Reshaping a minibinder against HypA

The target is the hydrogenase maturation factor HypA, from an unclassified Spirochaetota bacterium: MMRVFQPDRQFTEFTMHELSLAMSVREIVEDAAKQNGAKKVNEVNIIVGEFSSVSSDALEFAMDVAKKGSVFEEAKINIKTTKTILLCSQCNQETAMKDYIFKCGACESASVKIVSGDRMYVDSIDIEN

The starting binder has 75 residues: EEVELLEGEYVLNEKKDEAFFMFEFKKGDKIFAVAVYVKNKKKGEIEEVFWKDKEEKDEEVEEKAEEYVKEFLSQ

Backbone model:
């Protein structure tokens, strides 16, 4: 449940949502730890795509906060950023997007689509039983 | 210098009776990111305060963050 507040003013819900994302990650990690009978989680590995709109710095802070009171309270939080990959329909090459320009890195065609690097997700956890 | 709240977010975990708050404050030209963890939400007991930059703590910002949290929990 995500909520934004300004104590004595009416405001629209704003987009600082890294705490809410961190709490969603916490639910995923706690569920995975439970399913695997883990007594302790040593590491949580998170992937953040370059084009995902998620700030890695803000998420790191939010995760350090959200892990309090959880099975992974003492875990190392590893956040890795990945490149956004474009697929060109002209030359069928996959190239990394540079400078937010939607063009093929091989043939410079604008006929491209994003095939990865636009999401954030939990990659893996390291547990002890 | 006046402490101005720029952004705030909270998450309630009803199952464990806890709450998390995250704020951005402005004081002069500086921006502070501060989080507050509340254990036993019903009693409003602040358990821990976190600073994104541990070398950029500010007593007045902390007091303001705690004031917002206590006001929220008193409702």
């Amino acid at each position: 449940m995500m909520r934004v507040f300004q104590p004595d003013r009416q405001f629209t819900e704003f987009t600082m949502h890294e705490l809410s994302l961190a709490m969603s990650v916490r639910e995923i990690v706690e569920d995975a730890a439970k399913q695997n009978g883990a007594k302790k989680v040593n590491e949580v590995n998170i992937i953040v795509g370059e084009f995902s709109s998620v700030s890695s710095d803000a998420l790191e802070f939010a995760m350090d906060v959200a892990k309090k009171g959880s099975v992974f309270e003492e875990a190392k939080i590893n956040i890795k950023t990945t490149k956004t990959i474009l697929l060109c329909s002209q030359c069928n090459q996959e190239t990394a997007m540079k400078d937010y320009i939607f063009k093929c890195g091989a043939c410079e065609s604008a006929s491209v689509k994003i095939v990865s690097g636009d999401r954030m997700y939990v990659d893996s956890i390291d547990i002890e039983n | 210098e006046e402490v101005e709240l720029l952004e705030g977010e909270y998450v309630l975990n009803e199952k464990k009776d806890e709450a998390f708050f995250m704020f951005e404050f402005k004081k002069g030209d500086k921006i502070f990111a501060v989080a507050v963890y509340v254990k036993n939400k019903k009693k409003g007991e602040i358990e821990e305060v976190f600073w994104k930059d541990k070398e950029e703590k500010d007593e007045e910002v902390e007091e303001k963050a705690e004031e917002y949290v206590k006001e929220f929990l008193s409702q």

The binder's sheet lies against two target helices, one carrying Leu19, Met23 and Arg26, the other Asp57, Phe61 and Val65. Target His17 and Lys68 sit in adjoining loops. All structures and binding effects here come from evaluating computer models, not from measurement. Substitutions are always in the binder, and each variant is compared with its parent, the best design so far.

1. Is p.Leu5Asp/p.Tyr10Asn/p.Phe21Tyr/p.Met22Arg expected to strengthen or weaken binding? Binder Met22, on the second strand, packs against target Leu19, Phe61 and Ala62, and Tyr10 against target Arg3 and Phe5. Leu5 and Phe21 make only glancing contact. Prediction: Weaken it greatly. No reliable pose emerges. Burying arginine in a hydrophobic patch is a plausible cause, though untested alone.

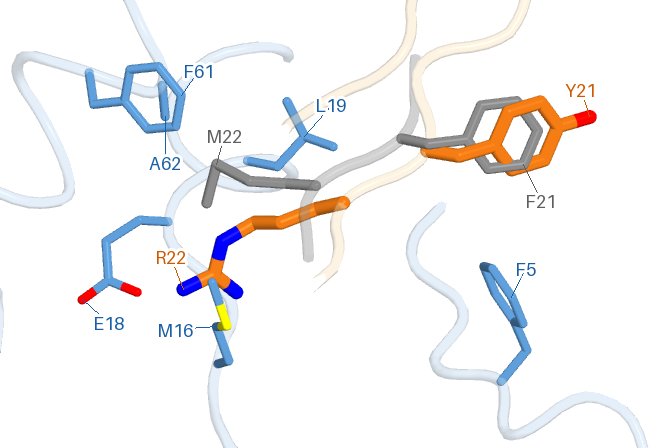
Binder p.Met22Arg/p.Phe21Tyr overlaid on the parent's pose, with old side chains gray, new ones orange and target residues, including Leu19, Phe61 and Ala62, blue. The close-ups each come from a single predicted structure, whose polar contacts are dashed; the discussion ignores those that don't recur across predictions.

2. What verdict would you give p.Lys52Phe? Binder Lys52 reaches from a loop to target Phe61. Prediction: Very unfavourable; binding drops sharply. The complex cannot be modelled confidently. This loop may need a flexible, charged side chain more than a ring.

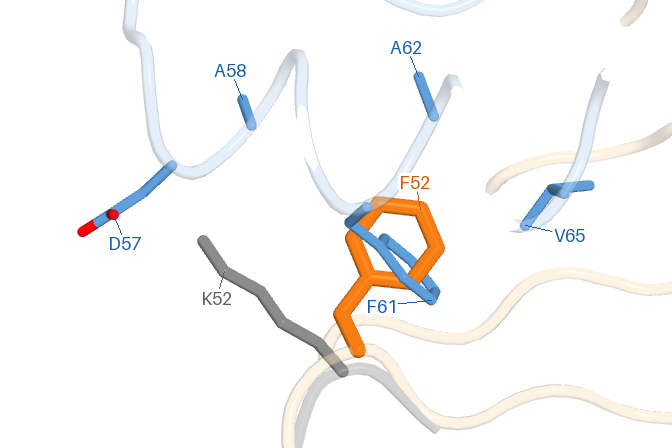
Binder p.Lys52Phe on the parent's pose, near target Asp57 and Phe61.

3. Does p.Phe50Trp affect binding? Binder Phe50, on the fourth strand, contacts target Phe61, Val65 and Lys68. Prediction: It seems to; binding weakens. Trp50 keeps only Val65 and Lys68, and binder Phe20 loses target Ala66. The larger ring may disturb the neighbouring packing.

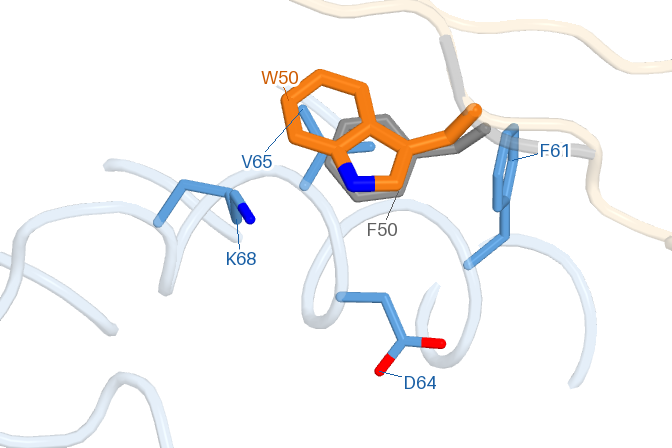
Binder p.Phe50Trp beside target Phe61, Val65 and Lys68.

4. Should p.Tyr10Trp/p.Val11Phe/p.Phe20Ile strengthen or weaken binding? Binder Tyr10 meets target Arg3 and Phe5, Val11 meets Leu19 and Met23, and Phe20 spans Leu19, Met23, Val65 and Ala66. Prediction: Weaken it. The pose is uncertain, but isoleucine may be too short to bridge both helices.

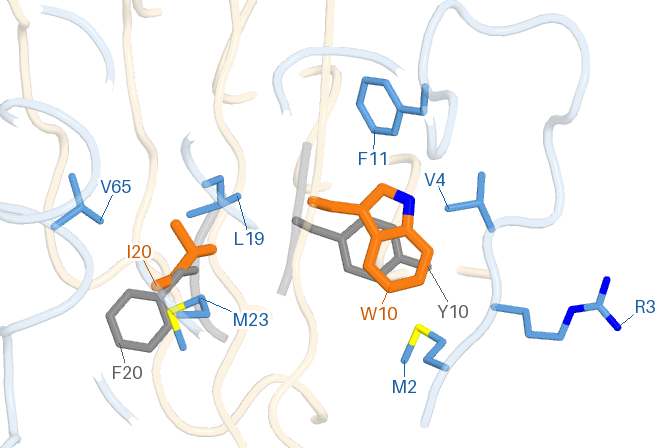
Binder p.Phe20Ile/p.Tyr10Trp with target Arg3, Leu19, Met23 and Val65.

5. How would you judge p.Leu5Tyr/p.Glu7Phe/p.Gly8Ile/p.Phe20Ile? On the binder's first strand, Leu5 and Gly8 graze target Phe5, and Glu7 rests on target Met16. Binder Phe20 bridges the helices. Prediction: Very unfavourable; binding falls steeply, with no dependable pose. Ile20 is again a suspect, as is the added bulk on the first strand.

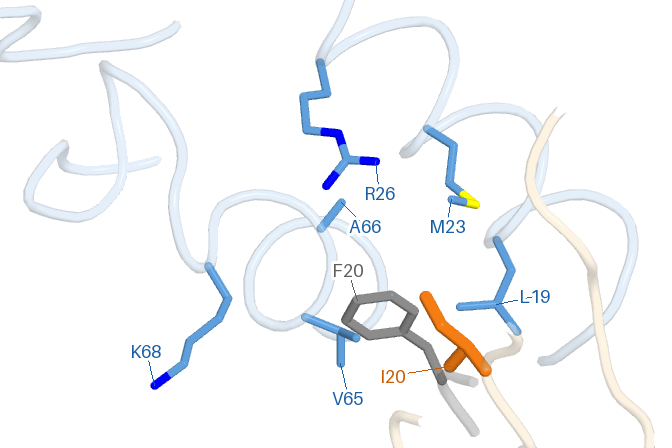
Binder p.Phe20Ile among target Leu19, Met23, Val65 and Ala66.

6. Does p.Glu9Arg/p.Val34Ile/p.Ala35Val change binding? Binder Glu9 packs against target His17 and Leu19 and hydrogen-bonds to the backbone of Leu19 and Ser20. On the third strand, Val34 brushes target Phe61, while Ala35 contacts Phe61 and Val65. Prediction: It seems to; binding weakens greatly. No trustworthy pose results. Arginine cannot accept hydrogen bonds as glutamate does, and Val35 may crowd the helix.

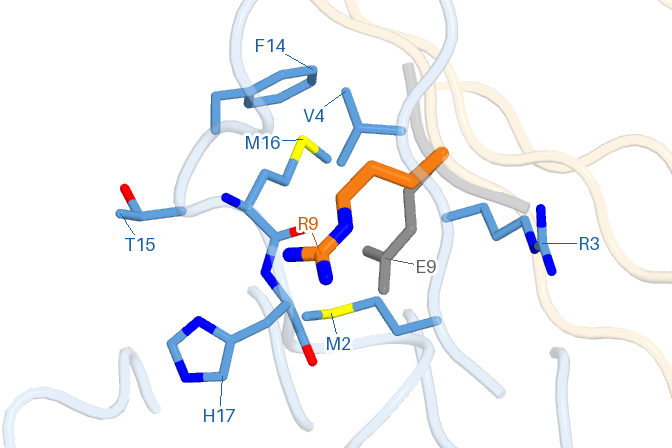
Binder p.Glu9Arg on the parent's pose, near target Met16 and His17.

7. Will p.Ala35Gly strengthen or weaken binding? The methyl group of binder Ala35 faces target Phe61 and Val65. Prediction: Strengthen it, making this the new parent. Gly35 hardly reaches either residue, but binder Ala33 now contacts Phe61. Removing the methyl may let the sheet settle closer to the helix.

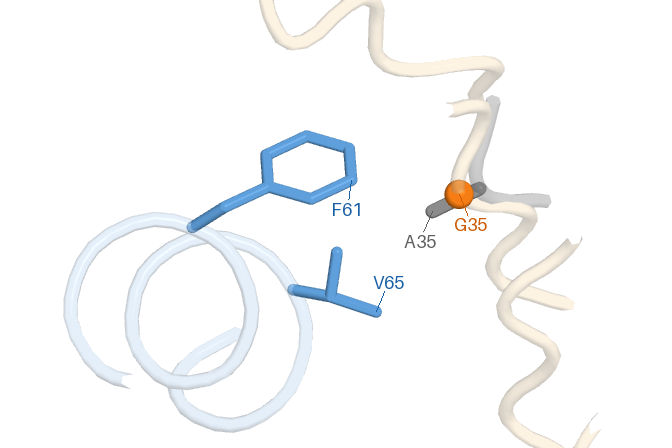
Binder p.Ala35Gly opposite target Phe61 and Val65.

8. What is your verdict on p.Glu18Asn? Binder Glu18, in a loop, forms a salt bridge with target Arg26. Prediction: Unfavourable; binding goes down. Asn18 finds no lasting partner, and binder Lys16 loses a hydrogen bond to the target's Gly69 backbone, although Met22 gains target Val65. The lost charge pairing probably matters in this parent.

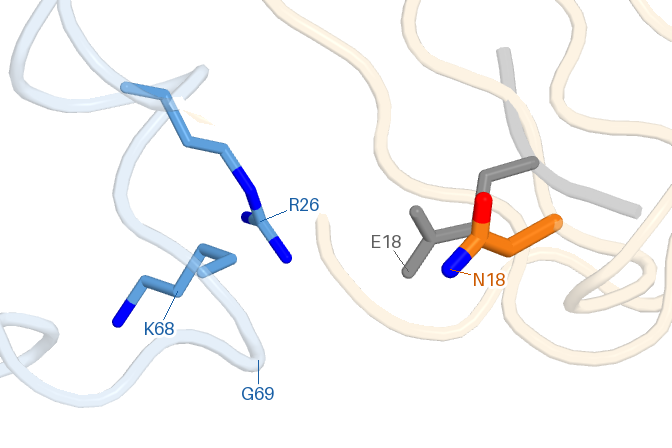
Binder p.Glu18Asn with target Arg26, Lys68 and Gly69.

9. Does p.Glu7Phe/p.Gly8Asn/p.Glu9Leu/p.Ala33Tyr affect binding? Binder Glu7 hydrogen-bonds to target Thr15 and Met16, and Glu9 to Leu19 and Ser20. Gly8 skims target Phe14, and Ala33 touches Phe61. Prediction: It seems to; binding is much weaker. The placement is unreliable, perhaps because hydrophobic side chains replace both hydrogen-bonding glutamates.

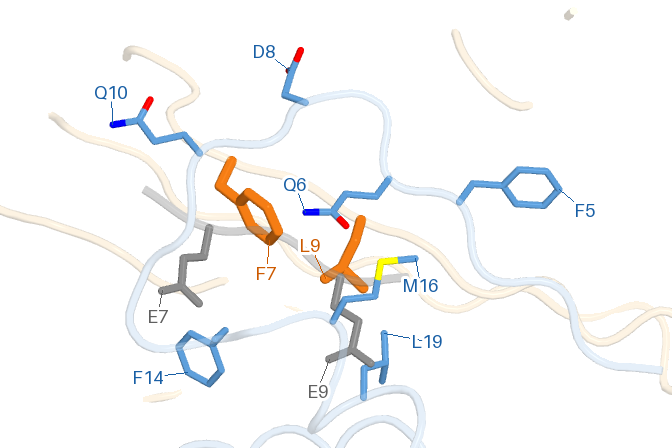
Binder p.Glu9Leu/p.Glu7Phe near target Phe14, Met16 and Leu19.

10. Is p.Leu5Met/p.Ala33Pro/p.Lys42Glu likely to strengthen or weaken binding? Binder Leu5 now lies against target Phe11 and Ala33 against Phe61, while loop residue Lys42 has no steady partner. Prediction: Strengthen it, and all three substitutions carry forward. Pro33 keeps Phe61; Met5 and Glu42 make no persistent contact. The pose shifts, and binder Lys52 gains a hydrogen bond to the target's Asp57 backbone. Binder Lys16 leaves the like-charged target Arg26 but loses its bond to Gly69, and Tyr10 leaves target Arg3. The repositioning may explain the gain, but no single substitution can be credited.

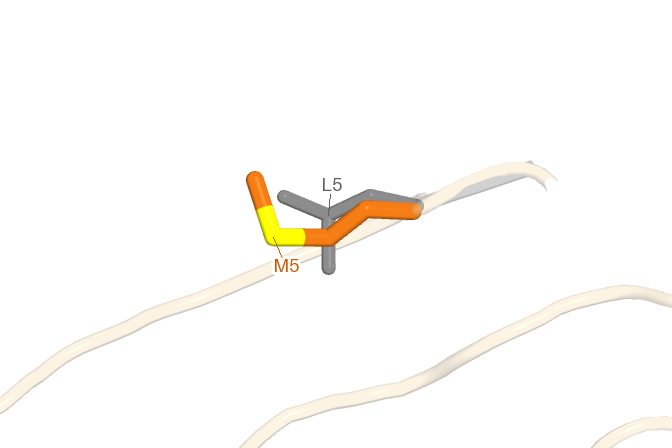
Binder p.Leu5Met, with the old binder laid onto the new pose and no target residue close enough to draw.

11. What verdict would you give p.Glu7Asp/p.Gly8Met/p.Phe20Tyr/p.Phe50Met? Binder Glu7 and Gly8 now lack steady contacts. Phe20 touches target Leu19, Met23, Val65, Ala66 and Lys68, and Phe50 touches Phe61, Val65 and Lys68. Prediction: Favourable; binding goes up, and this becomes the parent. Tyr20 keeps the ring's packing and adds hydrogen bonds to target Arg26 and the Lys68 backbone. Met50 holds Val65 and Lys68 but not Phe61, while Asp7 and Met8 stay unengaged. Binder Met22 gains packing on target Val65, and Glu48 on Lys68, though the Glu18 salt bridge and Lys52 backbone bond disappear. The tyrosine hydroxyl is an attractive explanation, but it is not tested alone.

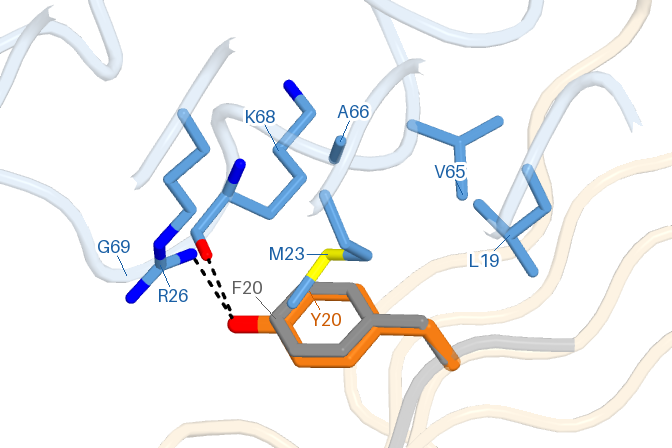
Binder p.Phe20Tyr with target Leu19, Met23, Arg26, Val65 and Lys68.

12. Does p.Glu9Leu/p.Tyr20Trp/p.Val34Thr alter binding? Binder Glu9 now hydrogen-bonds to target His17 and the backbone of Glu18 and Leu19. Tyr20 bridges the helices and bonds to target Arg26 and Lys68; Val34 grazes Phe61. Prediction: It seems to; binding weakens. Leu9 packs but makes no hydrogen bonds. Trp20 keeps the Lys68 backbone bond but loses Arg26 and some packing, and Thr34 remains marginal. The missing polar contacts are the likely cost.

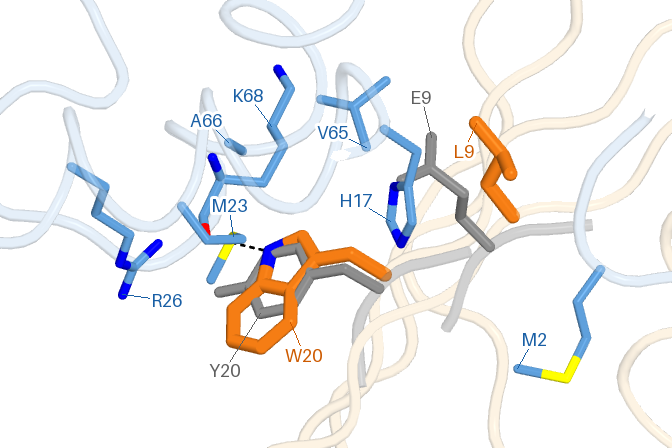
Binder p.Tyr20Trp/p.Glu9Leu near target His17, Arg26 and Lys68.

13. Should p.Glu9Phe/p.Asn13Pro/p.Tyr20Phe/p.Lys52Phe strengthen or weaken binding? Binder Glu9 and Tyr20 hydrogen-bond at opposite edges of the site, and Asn13 brushes target Met23 and Arg26. Lys52 now pairs with target Asp57 while lying on Phe61. Prediction: Weaken it greatly. The pose moves: Phe9 scarcely reaches target Leu19, Pro13 only brushes Met23, Phe20 loses both hydrogen bonds, and Phe52 packs without a salt bridge. Binder Glu18 regains target Arg26, which apparently cannot offset those losses.

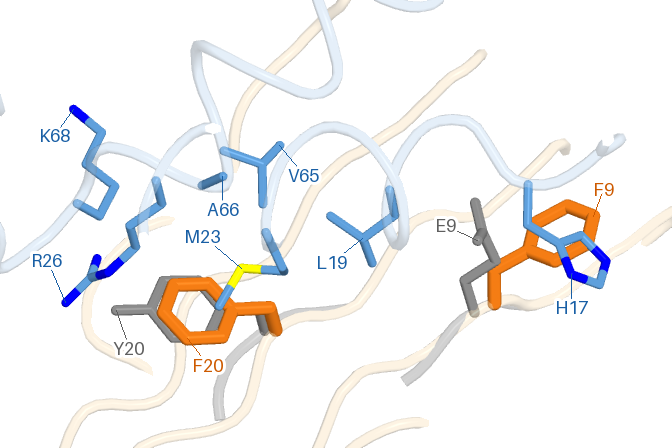
Binder p.Tyr20Phe/p.Glu9Phe with target His17, Leu19, Arg26 and Lys68.

14. How would you rate p.Glu9Leu/p.Tyr20Met/p.Phe21Leu/p.Met22Trp? Binder Glu9 and Tyr20 supply hydrogen bonds, Phe21 is peripheral, and Met22 nestles among target Leu19, Phe61, Ala62 and Val65. Prediction: Very unfavourable; binding drops sharply. No convincing pose is found. Trp22 may overfill its space just as two polar anchors are removed.

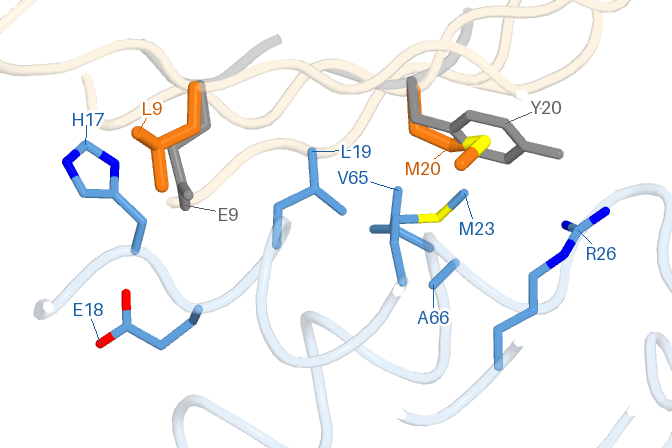
Binder p.Tyr20Met/p.Glu9Leu on the parent's pose, near target His17, Leu19 and Arg26.

15. Does p.Lys52Arg affect binding? Binder Lys52 forms a salt bridge with target Asp57 and packs against Phe61. Prediction: It doesn't appear to, so the parent stays. Arg52 keeps Phe61 but loses the salt bridge. A long, positively charged side chain may matter more than that particular pairing.

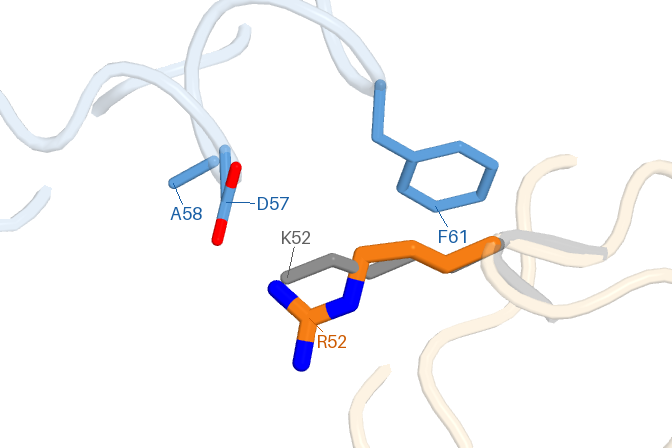
Binder p.Lys52Arg beside target Asp57, Ala58 and Phe61.

16. Will p.Glu9Val strengthen or weaken binding? Binder Glu9 hydrogen-bonds to target His17 and the backbone of Glu18 and Leu19, though it sits near Glu18's like charge. Prediction: Weaken it. Val9 still packs against His17 and Leu19 but loses every hydrogen bond. This lone substitution suggests the bonds outweigh any repulsion, probably because exposed backbone NH groups at the start of a helix welcome a carboxylate.

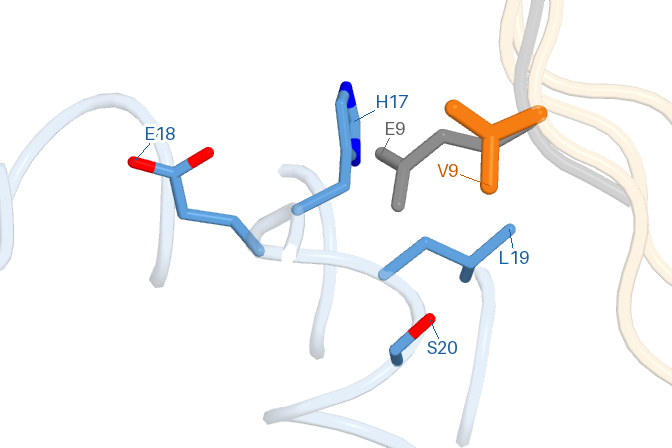
Binder p.Glu9Val with target His17, Glu18, Leu19 and Ser20.

17. What verdict fits p.Glu9Gln/p.Tyr20Phe/p.Met22Leu/p.Tyr37Arg? Binder Glu9 caps the target helix, Tyr20 and Met22 cover the hydrophobic patch, and Tyr37 lies against target Lys68. Prediction: Unfavourable; binding goes down. Gln9 keeps the backbone bonds and trades its target His17 bond for one to Glu18. Phe20 only packs on target Val65 and Lys68, Leu22 exchanges Val65 for Glu18, and Arg37 puts a positive charge beside Lys68. The reduced reach at position 20 may contribute, but the effects cannot be separated.

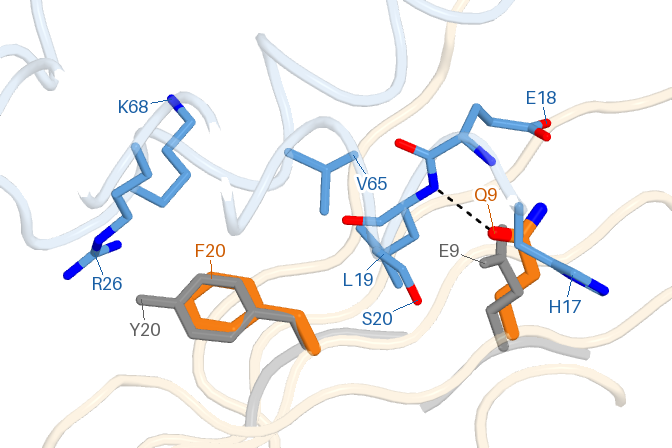
Binder p.Tyr20Phe/p.Glu9Gln near target His17, Glu18, Val65 and Lys68.

18. Does p.Pro33Asn/p.Glu48Gly/p.Met50Ile change binding? Binder Pro33 rests on target Phe61, Glu48 forms a salt bridge with Lys68, and Met50 contacts Val65 and Lys68. Prediction: It seems to; binding weakens. Asn33 retains Phe61 and Ile50 adds target Asp64, but Gly48 contacts nothing steadily. The lost salt bridge is a plausible cause, along with glycine's tendency to loosen a strand.

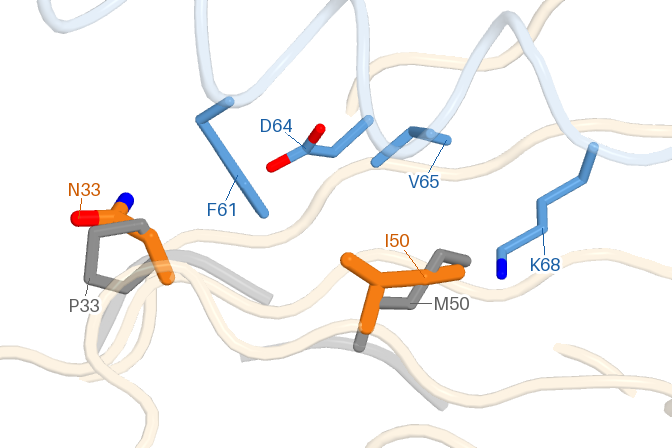
Binder p.Met50Ile/p.Pro33Asn beside target Phe61, Asp64, Val65 and Lys68.

The best design is variant 11, which also inherits the substitutions of variants 7 and 10: EEVEMLDMEYVLNEKKDEAYFMFEFKKGDKIFPVGVYVKNKEKGEIEEVMWKDKEEKDEEVEEKAEEYVKEFLSQ

Its interface is modelled with confidence, and it is predicted to bind far better than the starting binder.

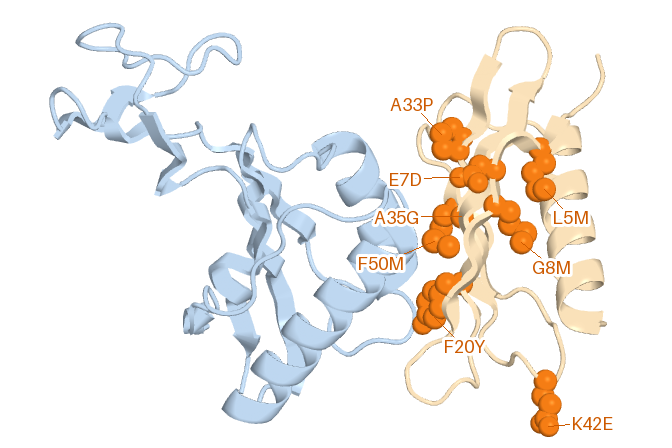
The final complex, with the target pale blue, the binder pale orange and side chains that differ from the start as orange spheres.

For this target, the predictions favor a snug hydrophobic centre edged with polar contacts. Binder Val11, Tyr20, Met22, Pro33 and Met50 cover the patch formed by target Leu19, Met23, Phe61 and Val65, with glycine preferred to alanine at position 35. Tyrosine seems to suit position 20 because it spans both helices and hydrogen-bonds to target Arg26 and the Lys68 backbone.

At the edges, the models favor binder Glu9 capping the helix beside target His17, Tyr37 and Glu48 holding target Lys68, and lysine or arginine at position 52 near target Phe61. They argue against valine at 9, tryptophan at 50 and phenylalanine at 52. Less certainly, since these changes come only in combinations, they disfavor other hydrophobic residues at 9, charge or bulk at 22, and losing the ring at 20 or the acid at 48.